A protein surface that mixes exposed hydrocarbon with polar side chains and open stretches of backbone sets a binder two tasks at once: it must cover the greasy groups, and it must make up for any water it strips from the polar ones. The target here, a DUF4325 domain-containing protein from Gammaproteobacteria, presents such a surface on its loops and adjoining helices. All complexes described are computer models, and every binding outcome is a prediction drawn from them, not a measurement.

The target sequence is: MLKIKAFDLVGKNAISMQSGTKLNDAISTALLKGEVVEIDFSGVSLYASPFFNASVGILLKDISIDDLLERMKIINCNDIGISLLNTVIQNAISYYSGQNNITDTLNKHEG

The starting design, a helical minibinder of 83 residues, is: SKKYSKKERKKLKKEIKKIVKKIKKEARKQGAKGVLSKIDDEDDEFEEVIDVLVDALVYEYGDNEEEGIQFVRDFAEQSAYNQ

Co-folded model of the target and the binder:
Amino acid sequence: MLKIKAFDLVGKNAISMQSGTKLNDAISTALLKGEVVEIDFSGVSLYASPFFNASVGILLKDISIDDLLERMKIINCNDIGISLLNTVIQNAISYYSGQNNITDTLNKHEG
Amino acid sequence: SKKYSKKERKKLKKEIKKIVKKIKKEARKQGAKGVLSKIDDEDDEFEEVIDVLVDALVYEYGDNEEEGIQFVRDFAEQSAYNQ
């Protein structure tokens, strides 16, 4: 299990695509190889969709939703961050499915 | 994508700052305790948040300025009211 402290990579403000890319760079190789990654958001205060689009949403291009939800563990993320992450994942599933019938996993797997 | 000149970015920054300050003021008036409501408008931390929002609007929302402004409103609302 790879353990990542998001605060050490992005600071208090997980708002921008640039910050999202920093987190993605730290987690993507491990997740693609099938490893479990724990991401600790302790100390992160503000969140926005561009951060989650660049850090997590883009992973659904190459990782199925079921695998992502099994491998990616989020801790200490506040309610706003979790809500935004769920929305980003839902949107990414629609975008990358390319109209393929990926199961409606957002109704079964929350954040 | 639309490119923004330095002059256009400065104008956009002023507009975004005005939007965020208005939403913060309304939220604080109603007793909201979200993280954004706790940041002083004169603090360097507030300026950093504004700069990040400008960059997001320019680079992610580019040609969709109306959607970018709505993103700013949604961000400010969620961040000022909810914890």

At the outset, the binder's second helix lays Val49 on the target's Ile15, Val52 on Ile15 and Ser16, and Glu60 on Pro50. From its third helix, Phe71 meets the target's Ala48 and Pro50, while Phe75 meets Ile15, Leu46 and Ala48. Binder loops place Val35 against Leu46 and Asn82 against Ile80. Each trial alters the running best, which is initially this design.

Trial 1 introduces V35Y and E60I, and the prediction is a large regression from the running best. The binder's Val35 had rested on the target's Leu46, and Glu60 on Pro50, but the variant finds no reliable placement. Either the added bulk or the lost charge could be responsible.

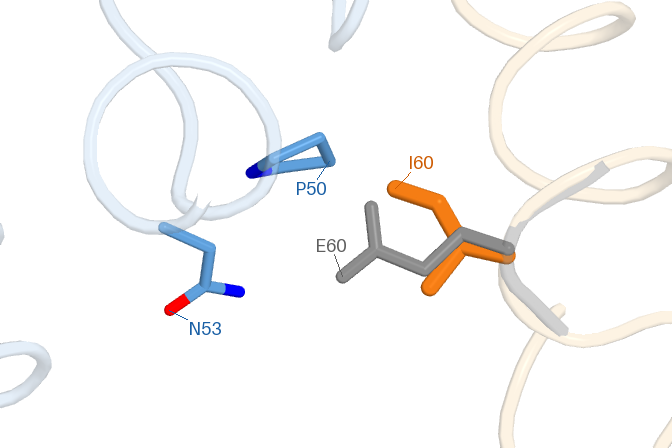
E60I near the target's Pro50 and Asn53, with the variant laid onto the earlier pose, the old side chain gray, the new one orange and target residues blue. Here and below, any dashes link polar atoms that lie close in one sampled model; the text goes by what most predictions agree on, which may be fewer bonds.

For trial 2, E48A, the predicted binding is weakened relative to the running best. Glu48, on the binder's second helix, only grazes the target's Asn13, yet with alanine the model no longer settles on a complex. So faint a contact does not explain the loss.

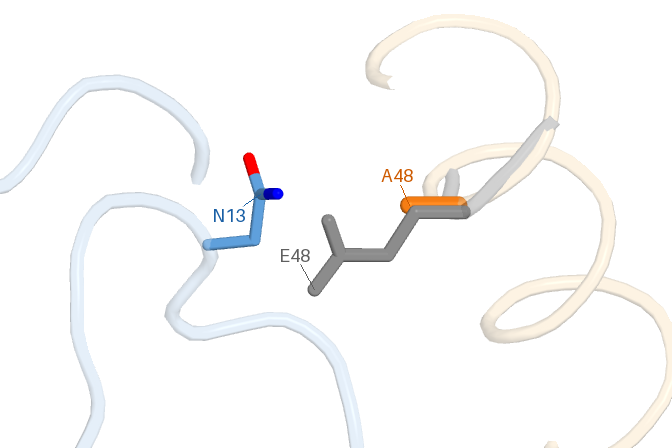
E48A beside the target's Asn13, with the variant superposed on the earlier pose.

In trial 3, E60I with N82M is expected to leave the binder holding the target much less tightly. Both substitutions exchange polar side chains for nonpolar ones, facing the target's Pro50 and Ile80 respectively, and no dependable pose results. Isoleucine at 60 is shared with trial 1, which makes it a suspect without isolating it.

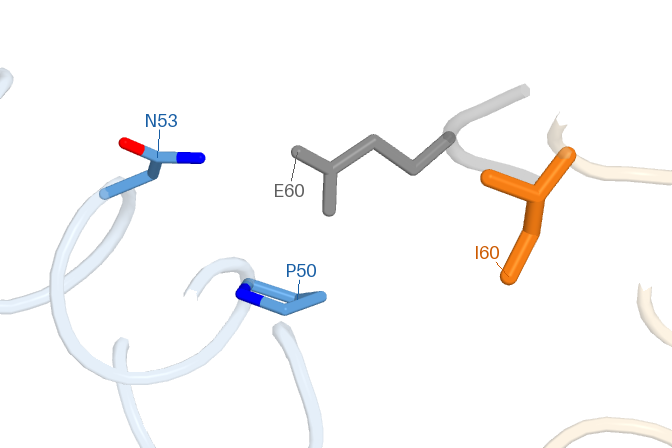
E60I near the target's Pro50 and Asn53, overlaid on the earlier pose.

In terms of predicted binding, trial 4, V52S with F75Y, is a long step backward. Serine offers less hydrocarbon to the target's Ile15, and tyrosine brings a hydroxyl toward the nonpolar cluster of Ile15, Leu46 and Ala48. Either might disturb the packing, and the binder's placement becomes uncertain.

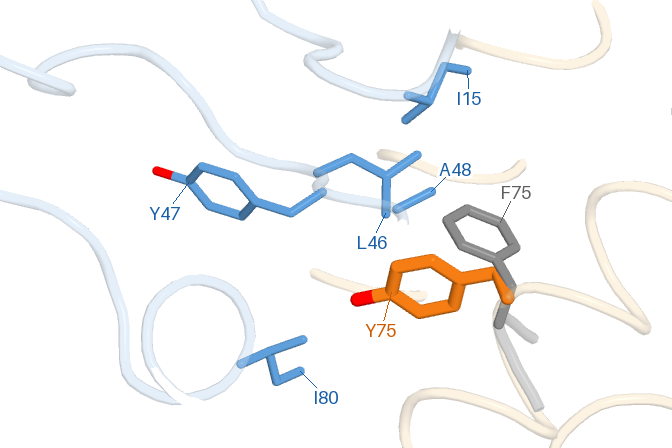
F75Y with the target's Ile15, Leu46, Tyr47, Ala48 and Ile80.

Trial 5 brings V52E and E60D, and the models show a large improvement on the running best. Where the binder's Val52 merely leaned on the target, Glu52 still packs on Ile15 but also hydrogen-bonds to the backbone of Ile15 and Ser16 and to the side chains of Ser16 and Ser19. Asp60 leaves Pro50 to lie against Met17 and bond to its backbone, and the binder's Ala56 now meets Ser16.

The target's Met17 begins a helix, and the backbone amides around a helix's first turn are natural partners for carboxylates. That chemistry plausibly underlies the gain, though neither substitution can be credited alone. Both are carried forward.

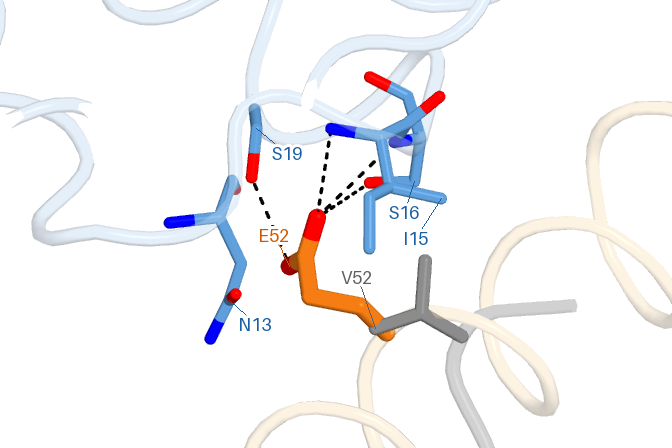
V52E with the target's Asn13, Ile15, Ser16 and Ser19.

With Y59D in trial 6, the computed binding is greatly weakened. Old and new side chains alike only brush the target's Gln18. Elsewhere, the binder's Glu52 loses its bond to the Ile15 backbone, and its terminal Gln83 lets go of Leu46 and Tyr47. The tyrosine may support the binder's own structure, but the local contacts do not reveal the cause.

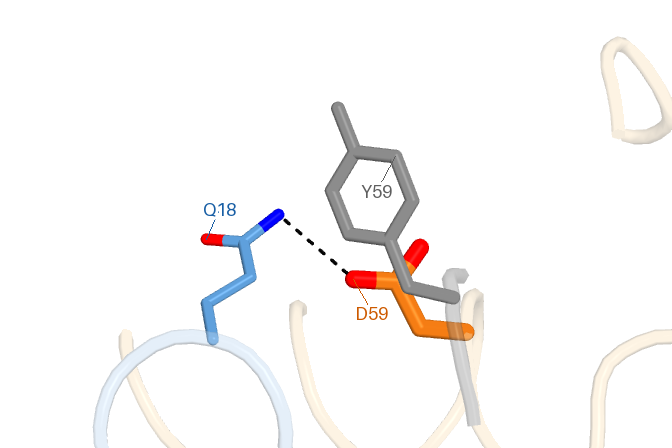
Y59D beside the target's Gln18.

Trial 7, E52P with Q83L, is predicted to loosen binding severely. The binder's Glu52 had bonded around the target's Ser16, and Gln83 had touched Leu46 and Ile80 while bonding to the Tyr47 backbone. No trustworthy pose remains. Proline lacks the carboxylate and tends to break helices, a likely but unisolated cause.

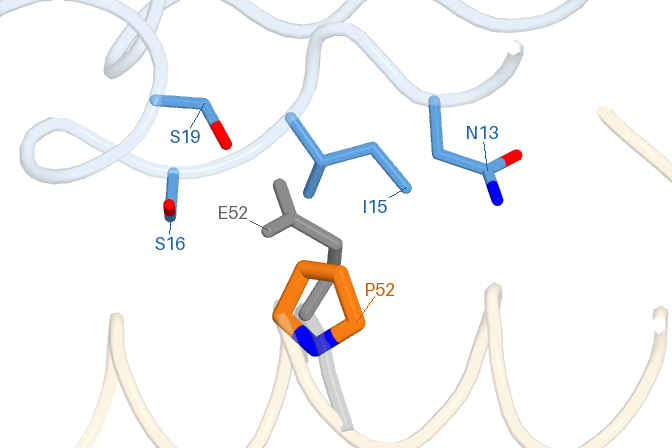
E52P with the target's Asn13, Ile15, Ser16 and Ser19, laid onto the earlier pose.

For modelled binding, E48I with V49I in trial 8 is a major step backward. Little changes locally: binder position 48 still skims the target's Asn13, and position 49, which in the running best sits on Leu46, stays there. However, the binder's Glu45 trades its salt bridge with Lys12 for a hydrogen bond to Asn13, and Glu52 loses the Ile15 backbone. This may reflect a small shift of the second helix.

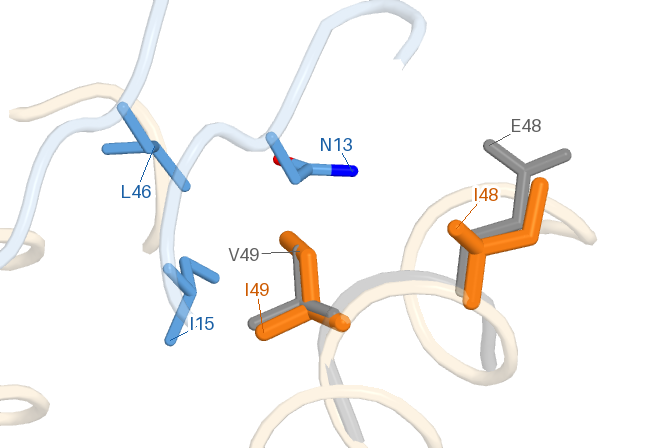
V49I and E48I with the target's Asn13, Ile15 and Leu46.

Trial 9 pairs E52D with F71I, for a steep predicted regression. Aspartate keeps the charge but is a methylene shorter, and although it still touches the target's Ile15, it bonds to Asn13 instead of Ser16 and Ser19. Ile71 retains Pro50 but gives up Ala48, while the binder's Phe75 picks up Tyr47. Lost reach at either position could account for the result.

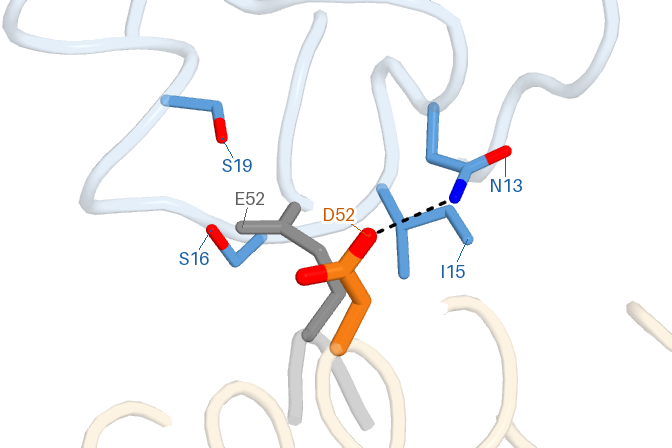
E52D with the target's Asn13, Ile15, Ser16 and Ser19.

For trial 10, S79H, the predicted binding is improved relative to the running best. Ser79, on the binder's third helix, scarcely reaches the target's Leu46. Histidine packs against Leu46, Tyr47 and Ile80 and hydrogen-bonds to the Tyr47 backbone, so its flat, polar ring appears to serve both kinds of surface. The binder's Asn82 also regains Ile80.

Meanwhile, Gln83 releases Leu46 and Tyr47, and Glu52 loses the Ile15 backbone. The same contacts vanished in trial 6, so their loss alone is unlikely to explain that setback. His79 joins Glu52 and Asp60 in the running best.

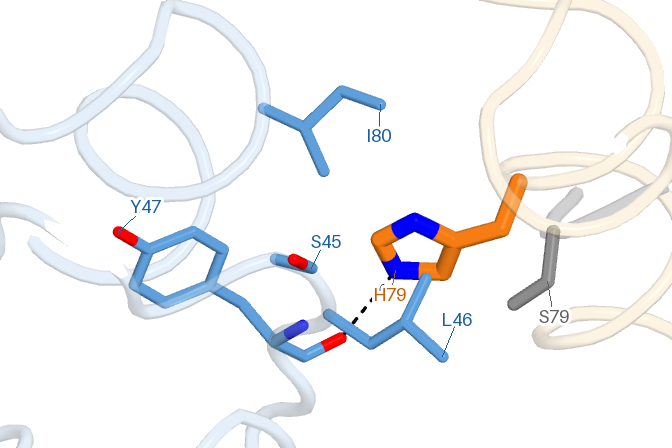
S79H with the target's Ser45, Leu46, Tyr47 and Ile80.

In trial 11, E45Y with D60L is expected to leave the binder attached far less tightly. Tyr45 packs on the target's Lys12 and Asn13 and bonds to Asn13, but forfeits the salt bridge. Leu60 abandons Met17 and its backbone for Pro50, and the binder's Tyr59 takes up contact with Met17. The new contacts apparently cannot replace those the carboxylates made.

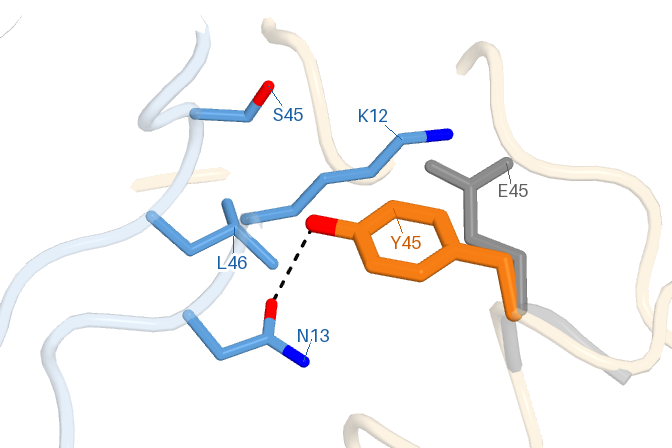
E45Y with the target's Lys12, Asn13, Ser45 and Leu46.

In terms of predicted binding, S5T in trial 12 is neither a gain nor a loss. This position lies in a loop near the binder's amino terminus, where neither side chain makes lasting contact with the target. Serine stays.

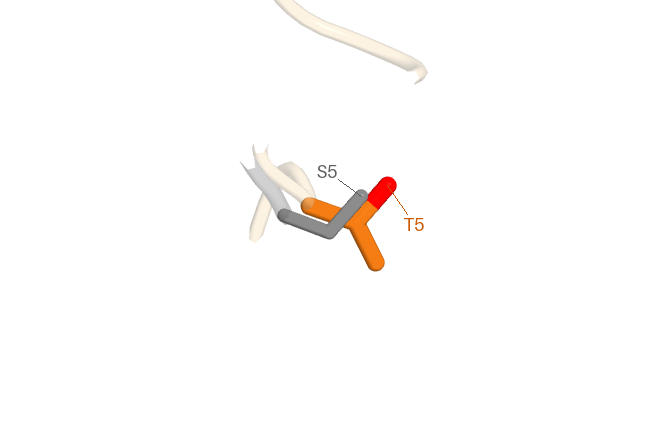
S5T, with no target residue near enough to be drawn.

Trial 13 makes the substitution H79W, and the models give a large regression. Tryptophan keeps the target's Leu46 but loses Tyr47, Ile80 and the backbone hydrogen bond. Since serine hardly reaches this surface and the larger indole covers less of it than histidine does, ring size and the placement of a polar nitrogen probably both matter.

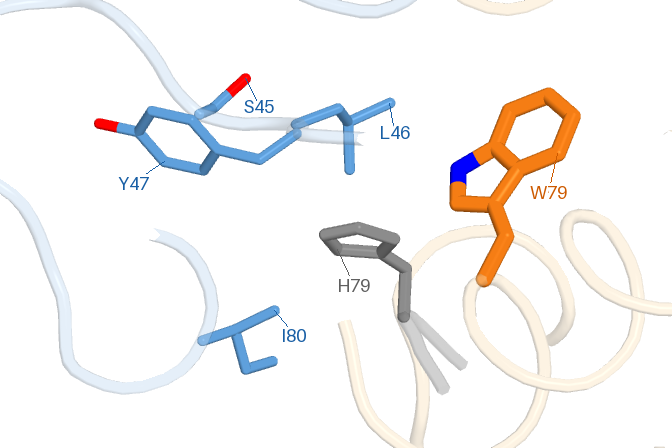
H79W with the target's Ser45, Leu46, Tyr47 and Ile80.

With F75E in trial 14, the computed binding is sharply weakened. The phenyl ring had spanned the target's Ile15, Leu46 and Ala48, whereas glutamate touches only Ala48. The binder's Leu53 and Phe71 now meet Ile15, without rescuing the design. A charge among nonpolar groups is probably costly, a reading also consistent with the more polar tyrosine of trial 4.

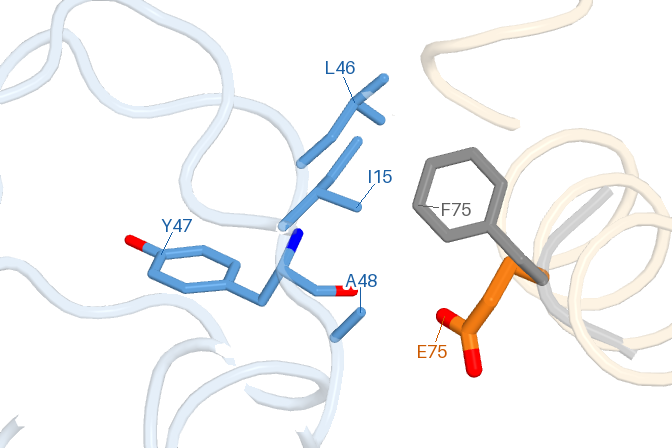
F75E with the target's Ile15, Leu46, Tyr47 and Ala48.

In trial 15, N82H is predicted to leave the binder holding the target about as tightly as before. Asparagine and histidine both rest on the target's Ile80 from the binder's tail, suggesting a contact with some latitude in shape. Asn82 is retained.

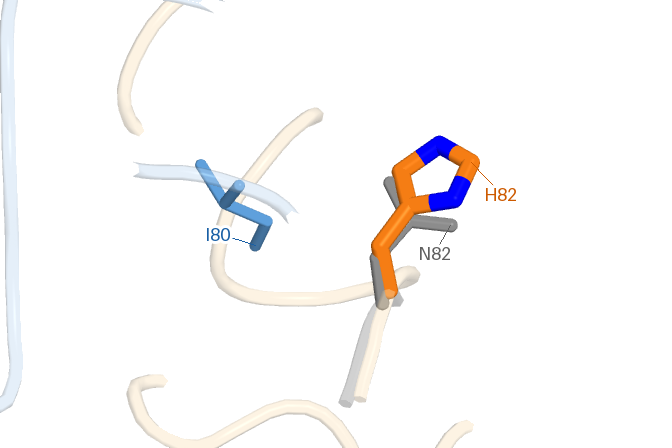
N82H beside the target's Ile80.

For modelled binding, V35E in trial 16 is neither a step forward nor a step back. Glutamate gives up valine's packing on the target's Leu46 and only skims Ser45 and Leu46. That packing therefore seems to contribute little, and the charge may stay in water. Val35 remains.

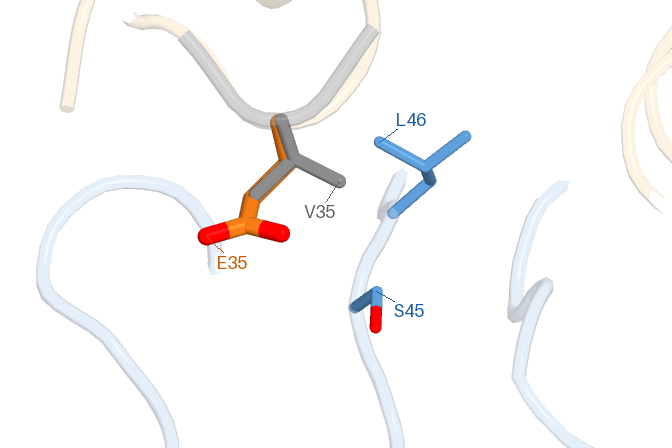
V35E with the target's Ser45 and Leu46.

Trial 17 combines V35A and L36A, and the prediction is a large regression. Ala35 withdraws to a light touch on the target's Ser45 and Leu46, while position 36 grazes Leu46 both before and after. Because glutamate at 35 lost the same packing harmlessly, suspicion falls on Leu36, which may brace the binder's loop, though it is not tested alone.

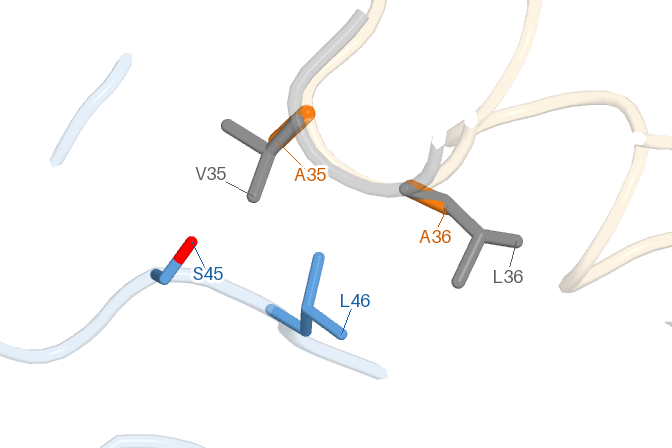
V35A and L36A with the target's Ser45 and Leu46.

For trial 18, V49Y with D60I, the predicted binding is greatly weakened. Tyrosine adds bulk where the binder's Val49 met the target's Leu46, and isoleucine cannot reproduce the side-chain bond from Asp60 to the Met17 backbone. The model finds no convincing complex, and either substitution could be the reason.

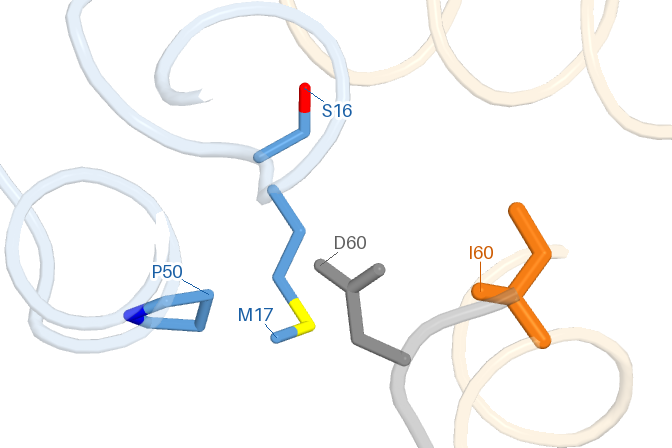
D60I with the target's Ser16, Met17 and Pro50, superposed on the earlier pose.

The best design overall is that of trial 10, carrying V52E, E60D and S79H. Its interface is modelled with confidence, and it is predicted to bind far better than the starting design.

Its sequence is: SKKYSKKERKKLKKEIKKIVKKIKKEARKQGAKGVLSKIDDEDDEFEEVIDELVDALVYDYGDNEEEGIQFVRDFAEQHAYNQ

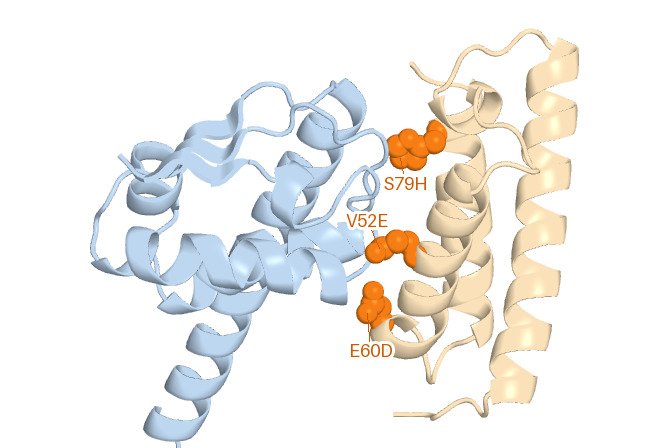
The whole final complex, with the target pale blue, the binder pale orange and the side chains that differ from the start as orange spheres.

The predictions favor a binder that covers the target's nonpolar patch and supplies well-placed polar partners around it. Phenylalanines at binder positions 71 and 75 cover the target's Ile15, Leu46, Ala48 and Pro50, assisted by Val49. On the second helix, a glutamate at 52 reaches Ser16 and Ser19, an aspartate at 60 meets the Met17 backbone, and Glu45 pairs with Lys12. On the third, a histidine at 79 bonds to the Tyr47 backbone while packing on Leu46 and Ile80, with Gln78 and Asn82 also resting on Ile80.

The models disfavor a charge at 75, tryptophan at 79, and the substitutions E48A and Y59D, even though those two positions hardly touch the target. Shortening Glu52, enlarging Val49 or placing a hydrophobic residue at 60 also looks unpromising, although each was tried only alongside another substitution. Positions 5, 35 and 82 each tolerate a change, but with no predicted gain.